# Nanobody edits against a SWIM-type domain-containing protein

The target is a SWIM-type domain-containing protein from Pseudovibrio exalbescens.

Target sequence: MPSFTFDLKPQNERQQRVHVVYGPGTFSMICSCGSRTVCRHMVSLLAAETEQLTSNNAQELEMVVAQFKAEVVPVYQQQVKDEEIA

Starting nanobody, numbered sequentially along the chain: QVQLQESGGGLVQAGGSLRLSCAASGSTLSNYYVGWYRQAPGKEREQVAGIFSYAVIYYADSVKGRFTISRDNDTVYLQMNSLKPEDTAVYYCAAPLLGATMPTRTPVYWGQGTQVTVSS

The two are predicted to dock like this:
Amino acid sequence: MPSFTFDLKPQNERQQRVHVVYGPGTFSMICSCGSRTVCRHMVSLLAAETEQLTSNNAQELEMVVAQFKAEVVPVYQQQVKDEEIA
Amino acid sequence: QVQLQESGGGLVQAGGSLRLSCAASGSTLSNYYVGWYRQAPGKEREQVAGIFSYAVIYYADSVKGRFTISRDNDTVYLQMNSLKPEDTAVYYCAAPLLGATMPTRTPVYWGQGTQVTVSS
Repeated sequence: MPSFTFDLKPQNERQQRVHVVYGPGTFSMICSCGSRTVCRHMVSLLAAETEQLTSNNAQELEMVVAQFKAEVVPVYQQQVKDEEIA
Repeated sequence: QVQLQESGGGLVQAGGSLRLSCAASGSTLSNYYVGWYRQAPGKEREQVAGIFSYAVIYYADSVKGRFTISRDNDTVYLQMNSLKPEDTAVYYCAAPLLGATMPTRTPVYWGQGTQVTVSS
């Protein structure tokens, strides 16, 4: 399964690092900040904020964002379509 | 708990413009994939646009070039130009919360909807 590491601008003088893994039916991120939910660093990656990167892998970020758009977004779109509105 | 409120709907002549707003209370929308959806009578609900943070992720083909999604900190907008009678629908904003492992089942927050009616 594809796996990527991105270094981001330091926060509170700490280097921040996000690991991204994806494969069939899964898309997972782990951030050095310790968050168990989507954090600001993960948001920066999914929003394609390349100015936040300190690693030299903006092309890999493009692959990650493309995977998010292709495989993750449609599932949330379908979830919203399927929910009943009162 | 997050609550969403749409505003900006109304009656407009074909070719006209409207700007919809989706304001959040209780939280910012930074961790949410915010979308505008519409449903016309007798039709299935469809997503017309979606935004994550400040990145536009999606437009439906039927609205490309006419609709623009954007945001500030806690409000998401849909600028609708060159409106057509077939754009007539109730428009909803909806915001699924993203988990660190995706996709997962997560809460979806909704507005009440705002009517857009485009007369010929």

All structures and outcomes here come from computational prediction, and real binding may differ.

## CDR1 and CDR3 against the target's helices and strand

What does Y33H+L98F do to the starting nanobody? Its Y33, in CDR1, rests on target V73, while L98, in CDR3, lies against target V38, F68 and Y76.

Prediction: The candidate comes out behind, with no reliable binding pose. Histidine may cover V73 less well, or phenylalanine may crowd the leucine's site. The starting design remains the parent sequence.

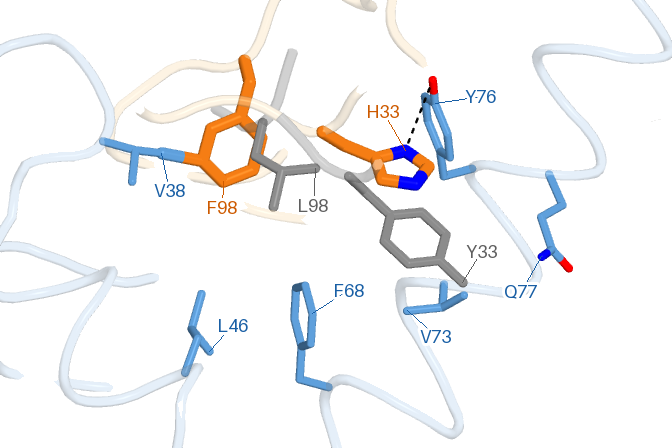
Y33H+L98F near target V38, F68, V73 and Y76, with old side chains gray, new ones orange and target residues blue. In every panel, a dashed line is a polar contact in that particular model; some don't hold up in repeat predictions, and the text doesn't count them.

How does Y33Q+M102V fare? Besides Y33 on target V73, this changes M102 in CDR3, which pairs backbones with target F27 and touches F27, F68 and V72.

Prediction: The pair is predicted to be harmful and is dropped. No dependable pose emerges. Glutamine lacks the ring and valine lacks methionine's reach, so either could weaken the nonpolar packing.

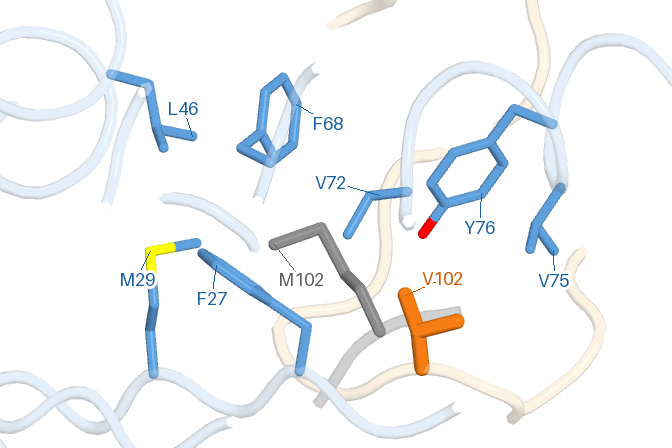
M102V near target F27, F68 and V72.

What happens with R105G? The nanobody's R105 sits in CDR3 and has no lasting contact with the target.

Prediction: This candidate falls far behind, without a trustworthy pose, and the arginine stays. Contacts do not explain the result. Glycine may make the loop too flexible to present its neighbors properly.

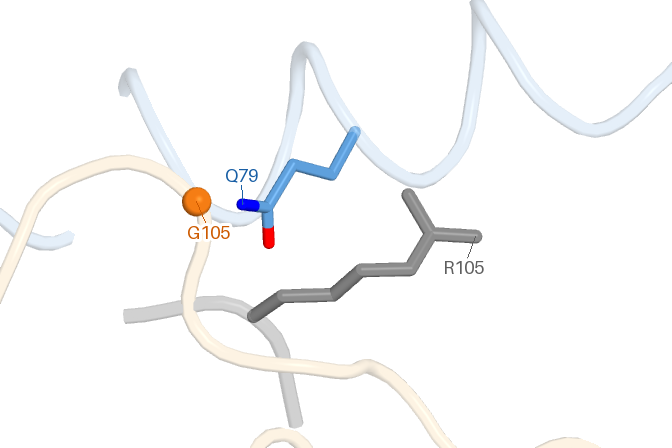
R105G beside target Q79.

What about T106W+V108M, further along CDR3? The backbone of T106 hydrogen-bonds to target Q79, and V108 nestles against target Q79, V80 and E83.

Prediction: The candidate is predicted to bind worse, so the parent sequence is unchanged. Its placement is uncertain. Both replacements are larger, and either may be hard to fit against this helix.

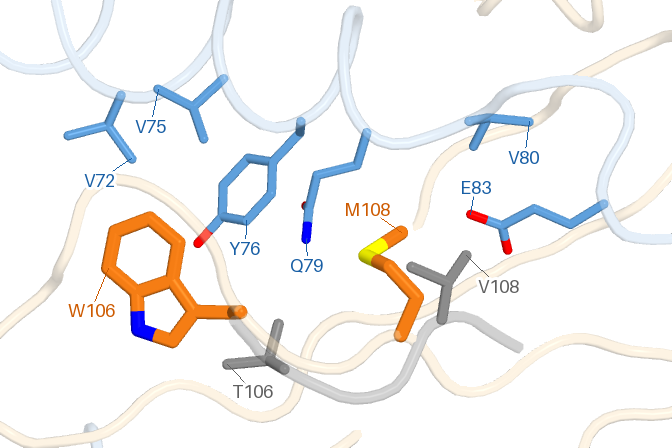
T106W+V108M near target Q79, V80 and E83.

## CDR2 and CDR3 across the helical face

How does F52L affect the design? The nanobody's F52, in CDR2, lies on target V43 and L46.

Prediction: The edit is predicted to be helpful and joins the parent sequence. L52 keeps target L46 and reaches F68 in place of V43. Nanobody N31 now touches target C39, Y33 hydrogen-bonds to target Q77, and S53 to the target's L46 backbone. Meanwhile, nanobody R45 loses its bond to the V80 backbone, I57 leaves K69 and L98 leaves F68. The smaller hydrophobic side chain probably lets the loops settle more favorably.

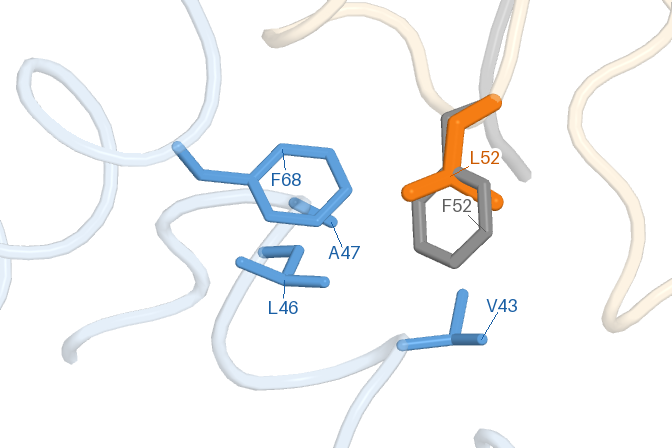
F52L among target V43, L46, A47 and F68.

What does T106I do? In the parent sequence, this CDR3 threonine hydrogen-bonds to target Q79 through both backbone and side chain.

Prediction: It comes out behind and is not kept. I106 leans on target Y76 and no longer bonds to Q79, while nanobody P96 loses Y76. Nanobody Y58 gains contact with target Q77, and the T104 backbone bonds to Q79, but these apparently do not compensate. Isoleucine is branched like threonine, so the missing hydroxyl is a likely cause.

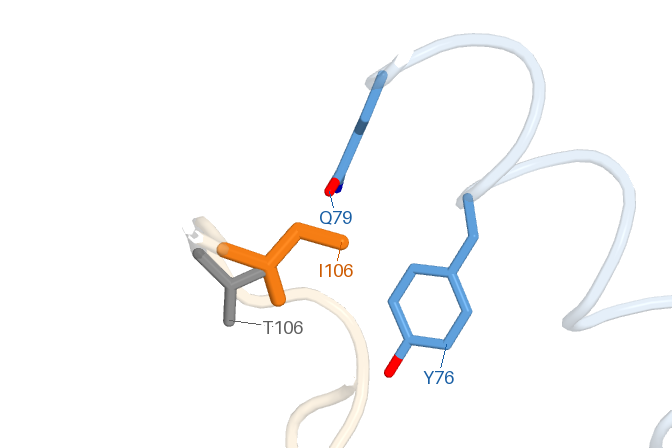
T106I beside target Y76 and Q79.

And Y58K? This CDR2 tyrosine only grazes target Q77.

Prediction: The edit is predicted to be very harmful, leaving no credible pose, and Y58 stays. So faint a contact does not account for the loss. The ring may instead support the nanobody's own structure.

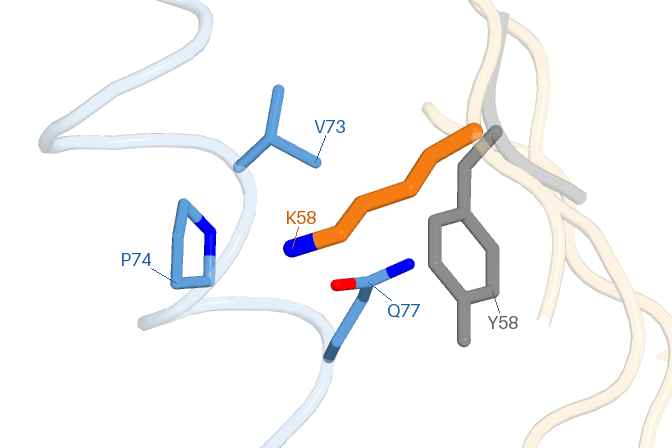
Y58K near target V73, P74 and Q77.

How does S53L+L97G fare? In CDR2, S53 hydrogen-bonds to the target's L46 backbone and touches A47. In CDR3, L97 rests on target T37.

Prediction: The candidate lands far behind and is discarded, with no well-defined pose. Leucine cannot make serine's side-chain hydrogen bond, while glycine removes packing and may loosen CDR3. Either could be responsible.

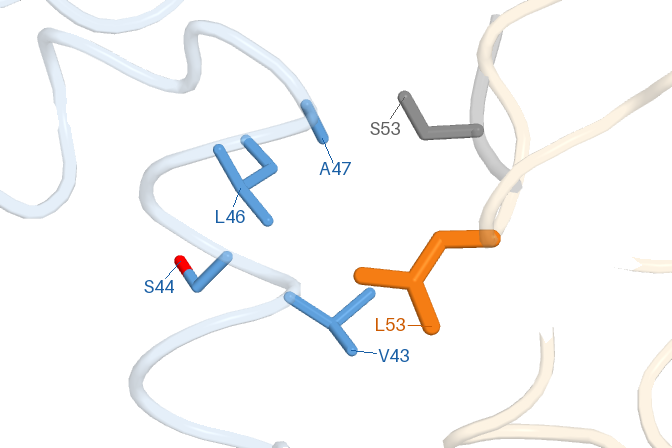
S53L near target V43, L46 and A47, with the variant laid onto the parent sequence's pose.

What follows from L98N+T106D in CDR3? L98 pairs backbones with target V38 and touches V38 and Y76, while T106 bonds to target Q79.

Prediction: This pair is predicted to bind much worse and is set aside. The complex has no reliable arrangement. Asparagine would put a polar amide in a hydrophobic site, and aspartate replaces the threonine hydroxyl with a charge, so both are plausible causes.

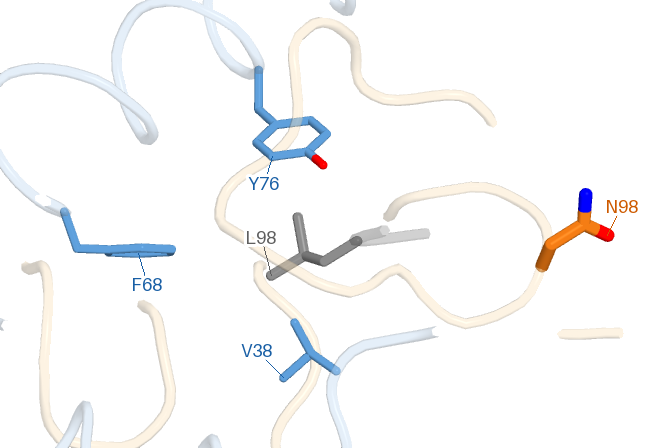
L98N near target V38, F68 and Y76, with the variant laid onto the parent sequence's pose.

## The loops around target R36 to E51 and the opposite helix

What does S53T+T104R do? The nanobody's S53 bonds to the target's L46 backbone and touches A47, while T104, in CDR3, just brushes target Q79.

Prediction: The candidate comes out far ahead and becomes the parent sequence. T53 keeps serine's contacts and also packs against target L46, plausibly through its added methyl group. R104 lies near target R36, a like charge that would normally repel, so its contacts suggest no benefit. Neither edit is tested alone, which leaves the credit unassigned.

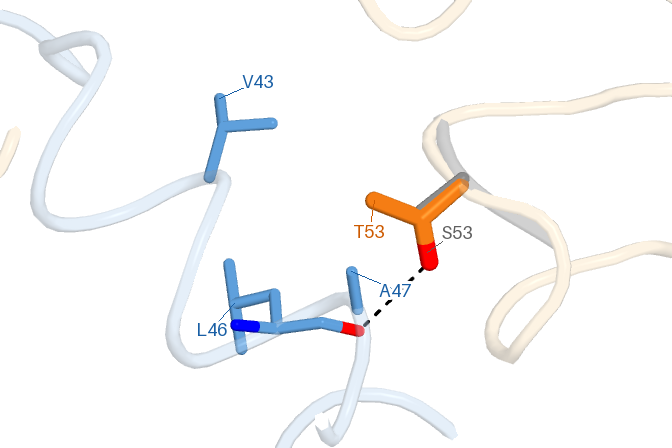
S53T beside target V43, L46 and A47.

How about T53V+A100D? T53 bonds to the target's L46 backbone and touches L46 and A47. A100, in CDR3, pairs with the backbones of target M29 and R36 and fits against R36, T37 and M42.

Prediction: The pair is predicted to be very harmful and is not carried forward. No convincing pose remains. Valine keeps threonine's shape without its hydroxyl, and aspartate may force bulk and charge into a snug site.

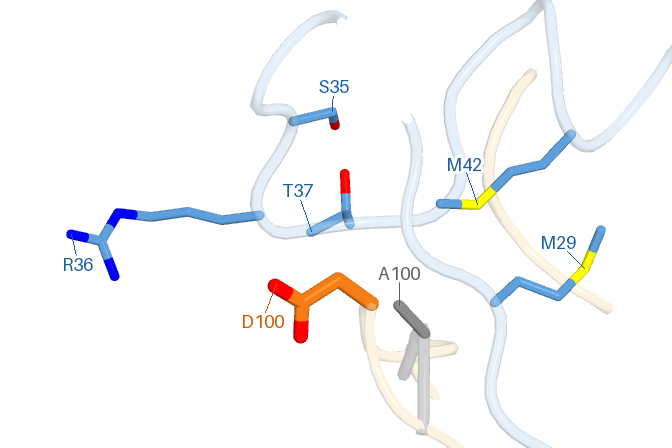
A100D among target M29, R36, T37 and M42.

What happens with Y33K? This CDR1 tyrosine covers target V73 and hydrogen-bonds to target Q77.

Prediction: It is predicted to bind much worse, with no dependable pose, so Y33 stays. A flexible, charged lysine probably cannot replace a broad ring tipped with a hydroxyl. That reading also fits the earlier histidine and glutamine candidates, although each carries a second edit.

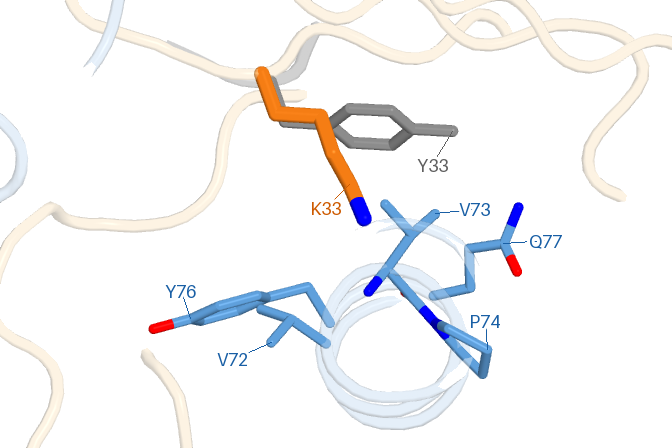
Y33K near target V73, Y76 and Q77, with the variant laid onto the parent sequence's pose.

How does T53D+T101N compare? T53 bonds to the target's L46 backbone and packs with L46 and A47, while T101, in CDR3, touches and hydrogen-bonds to target S28.

Prediction: The candidate finishes far behind, and both threonines stay. D53 touches only target V43, and N101 keeps the S28 bond without the packing. Nanobody I57 regains target K69, but N31 loses C39, Y33 its Q77 bond, and V56 its contact with F68. Aspartate is a poor partner for a backbone carbonyl and may unseat CDR2, though T101N could contribute.

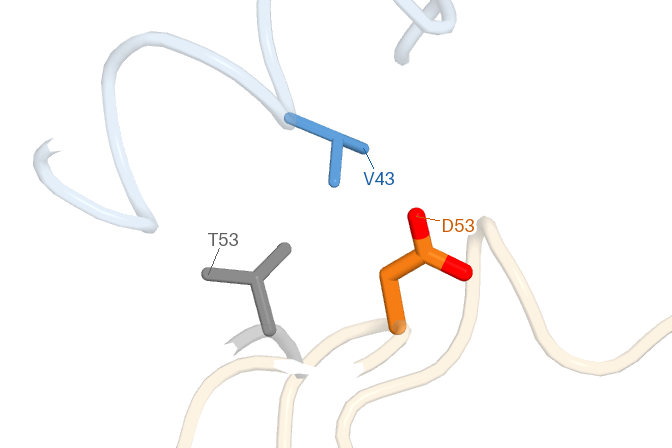
T53D beside target V43, with the parent nanobody laid onto the new pose.

What does N31T+Y54R do? N31, in CDR1, bonds to the target's V38 backbone and touches C39 and V43. Y54, in CDR2, has no consistent target contact.

Prediction: This candidate is predicted to bind better and becomes the parent sequence. T31 gives up the hydrogen bond but packs against target V38, C39 and V43. R54 bonds to the target's A47 backbone and forms a salt bridge with E51. The gain could come from the new polar contacts, threonine's fit to a largely nonpolar patch, or both.

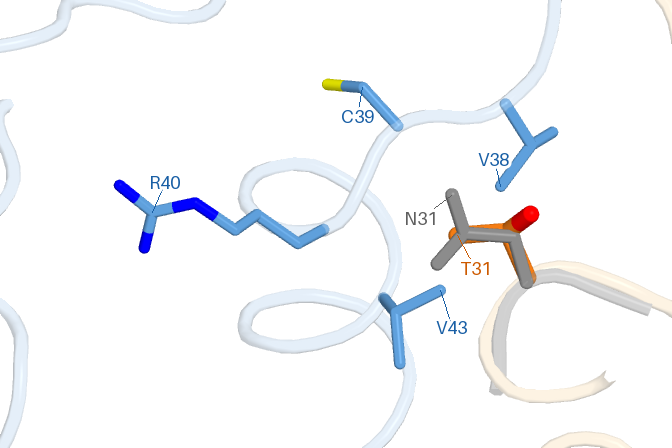
N31T near target V38, C39 and V43.

What about R54G+V56T in CDR2? R54 engages the target's A47 backbone and E51, while V56 rests on target F68 and K69.

Prediction: The pair comes out far behind, lacking a reliable pose, and is dropped. Glycine removes the arginine's interactions and may relax the loop, while threonine brings a hydroxyl to a nonpolar contact. Their effects cannot be separated.

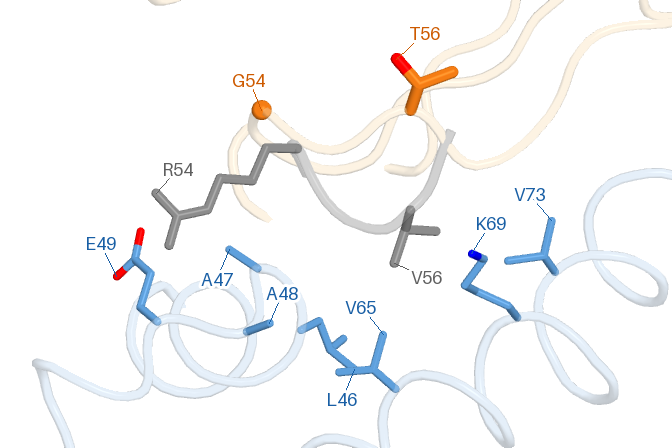
R54G+V56T near target A47, E49 and K69, with the variant laid onto the parent sequence's pose.

How does L52V+T53W fare? In CDR2, L52 touches target L46 and F68, and T53 bonds to the L46 backbone while touching L46 and A47.

Prediction: These edits are predicted to be very harmful and are not kept. The nanobody shifts. V52 retains leucine's partners and adds target A47, but W53 touches only V43. Nanobody T31 loses target V38, C39 and V43, while L29 moves onto C39 and R40, and Y32 onto V38. Tryptophan's bulk may displace the loops, though valine may play a part.

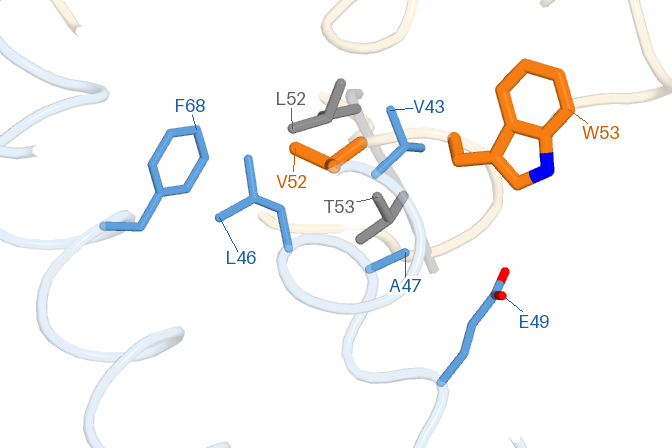
L52V+T53W near target V43, L46, A47 and F68.

## The whole interface

The best design carries N31T+F52L+S53T+Y54R+T104R. It comes out far ahead of the starting nanobody, with a confidently predicted interface.

Final sequence: QVQLQESGGGLVQAGGSLRLSCAASGSTLSTYYVGWYRQAPGKEREQVAGILTRAVIYYADSVKGRFTISRDNDTVYLQMNSLKPEDTAVYYCAAPLLGATMPRRTPVYWGQGTQVTVSS

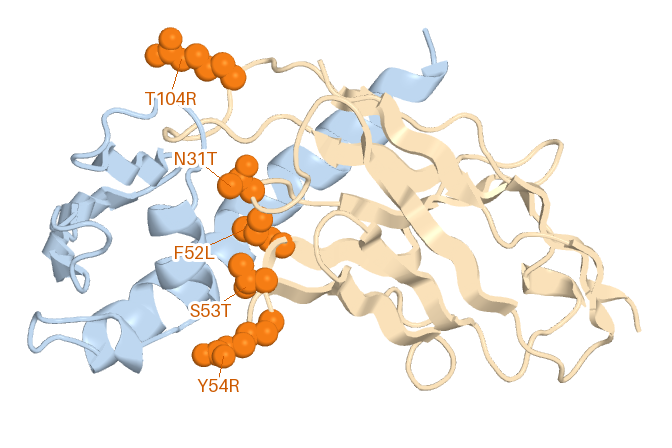
The final complex, with the target pale blue, the nanobody pale orange and side chains that differ from the start as orange spheres.

The predictions favor compact side chains where CDR2 meets the target's helices: leucine at 52 against L46 and F68, and a small hydroxyl-bearing residue at 53 for the L46 backbone. The best design also has arginine at 54 reaching target E51, valine at 56 on target F68 and K69, and threonine at 31 on target V38, C39 and V43. These last choices, like threonine over serine at 53 and arginine at 104, rest on paired edits.

Along the target's other helix, the predictions favor tyrosine at 33 for V73 and Q77, and threonine at 106 for Q79. Nanobody Y37, P96, V108 and W110 cover target V80. CDR3 adds backbone pairing through L98, A100 and M102, where the retained side chains are nonpolar and A100 is small.

The predictions argue against replacing the Y33 ring with a charge or removing the T106 hydroxyl. Candidates with a bulky, acidic or purely nonpolar residue at 53 also fare poorly, always alongside another edit. Nanobody Y58 and R105 are best left alone, since Y58K and R105G are each predicted to be very harmful despite little direct contact with the target.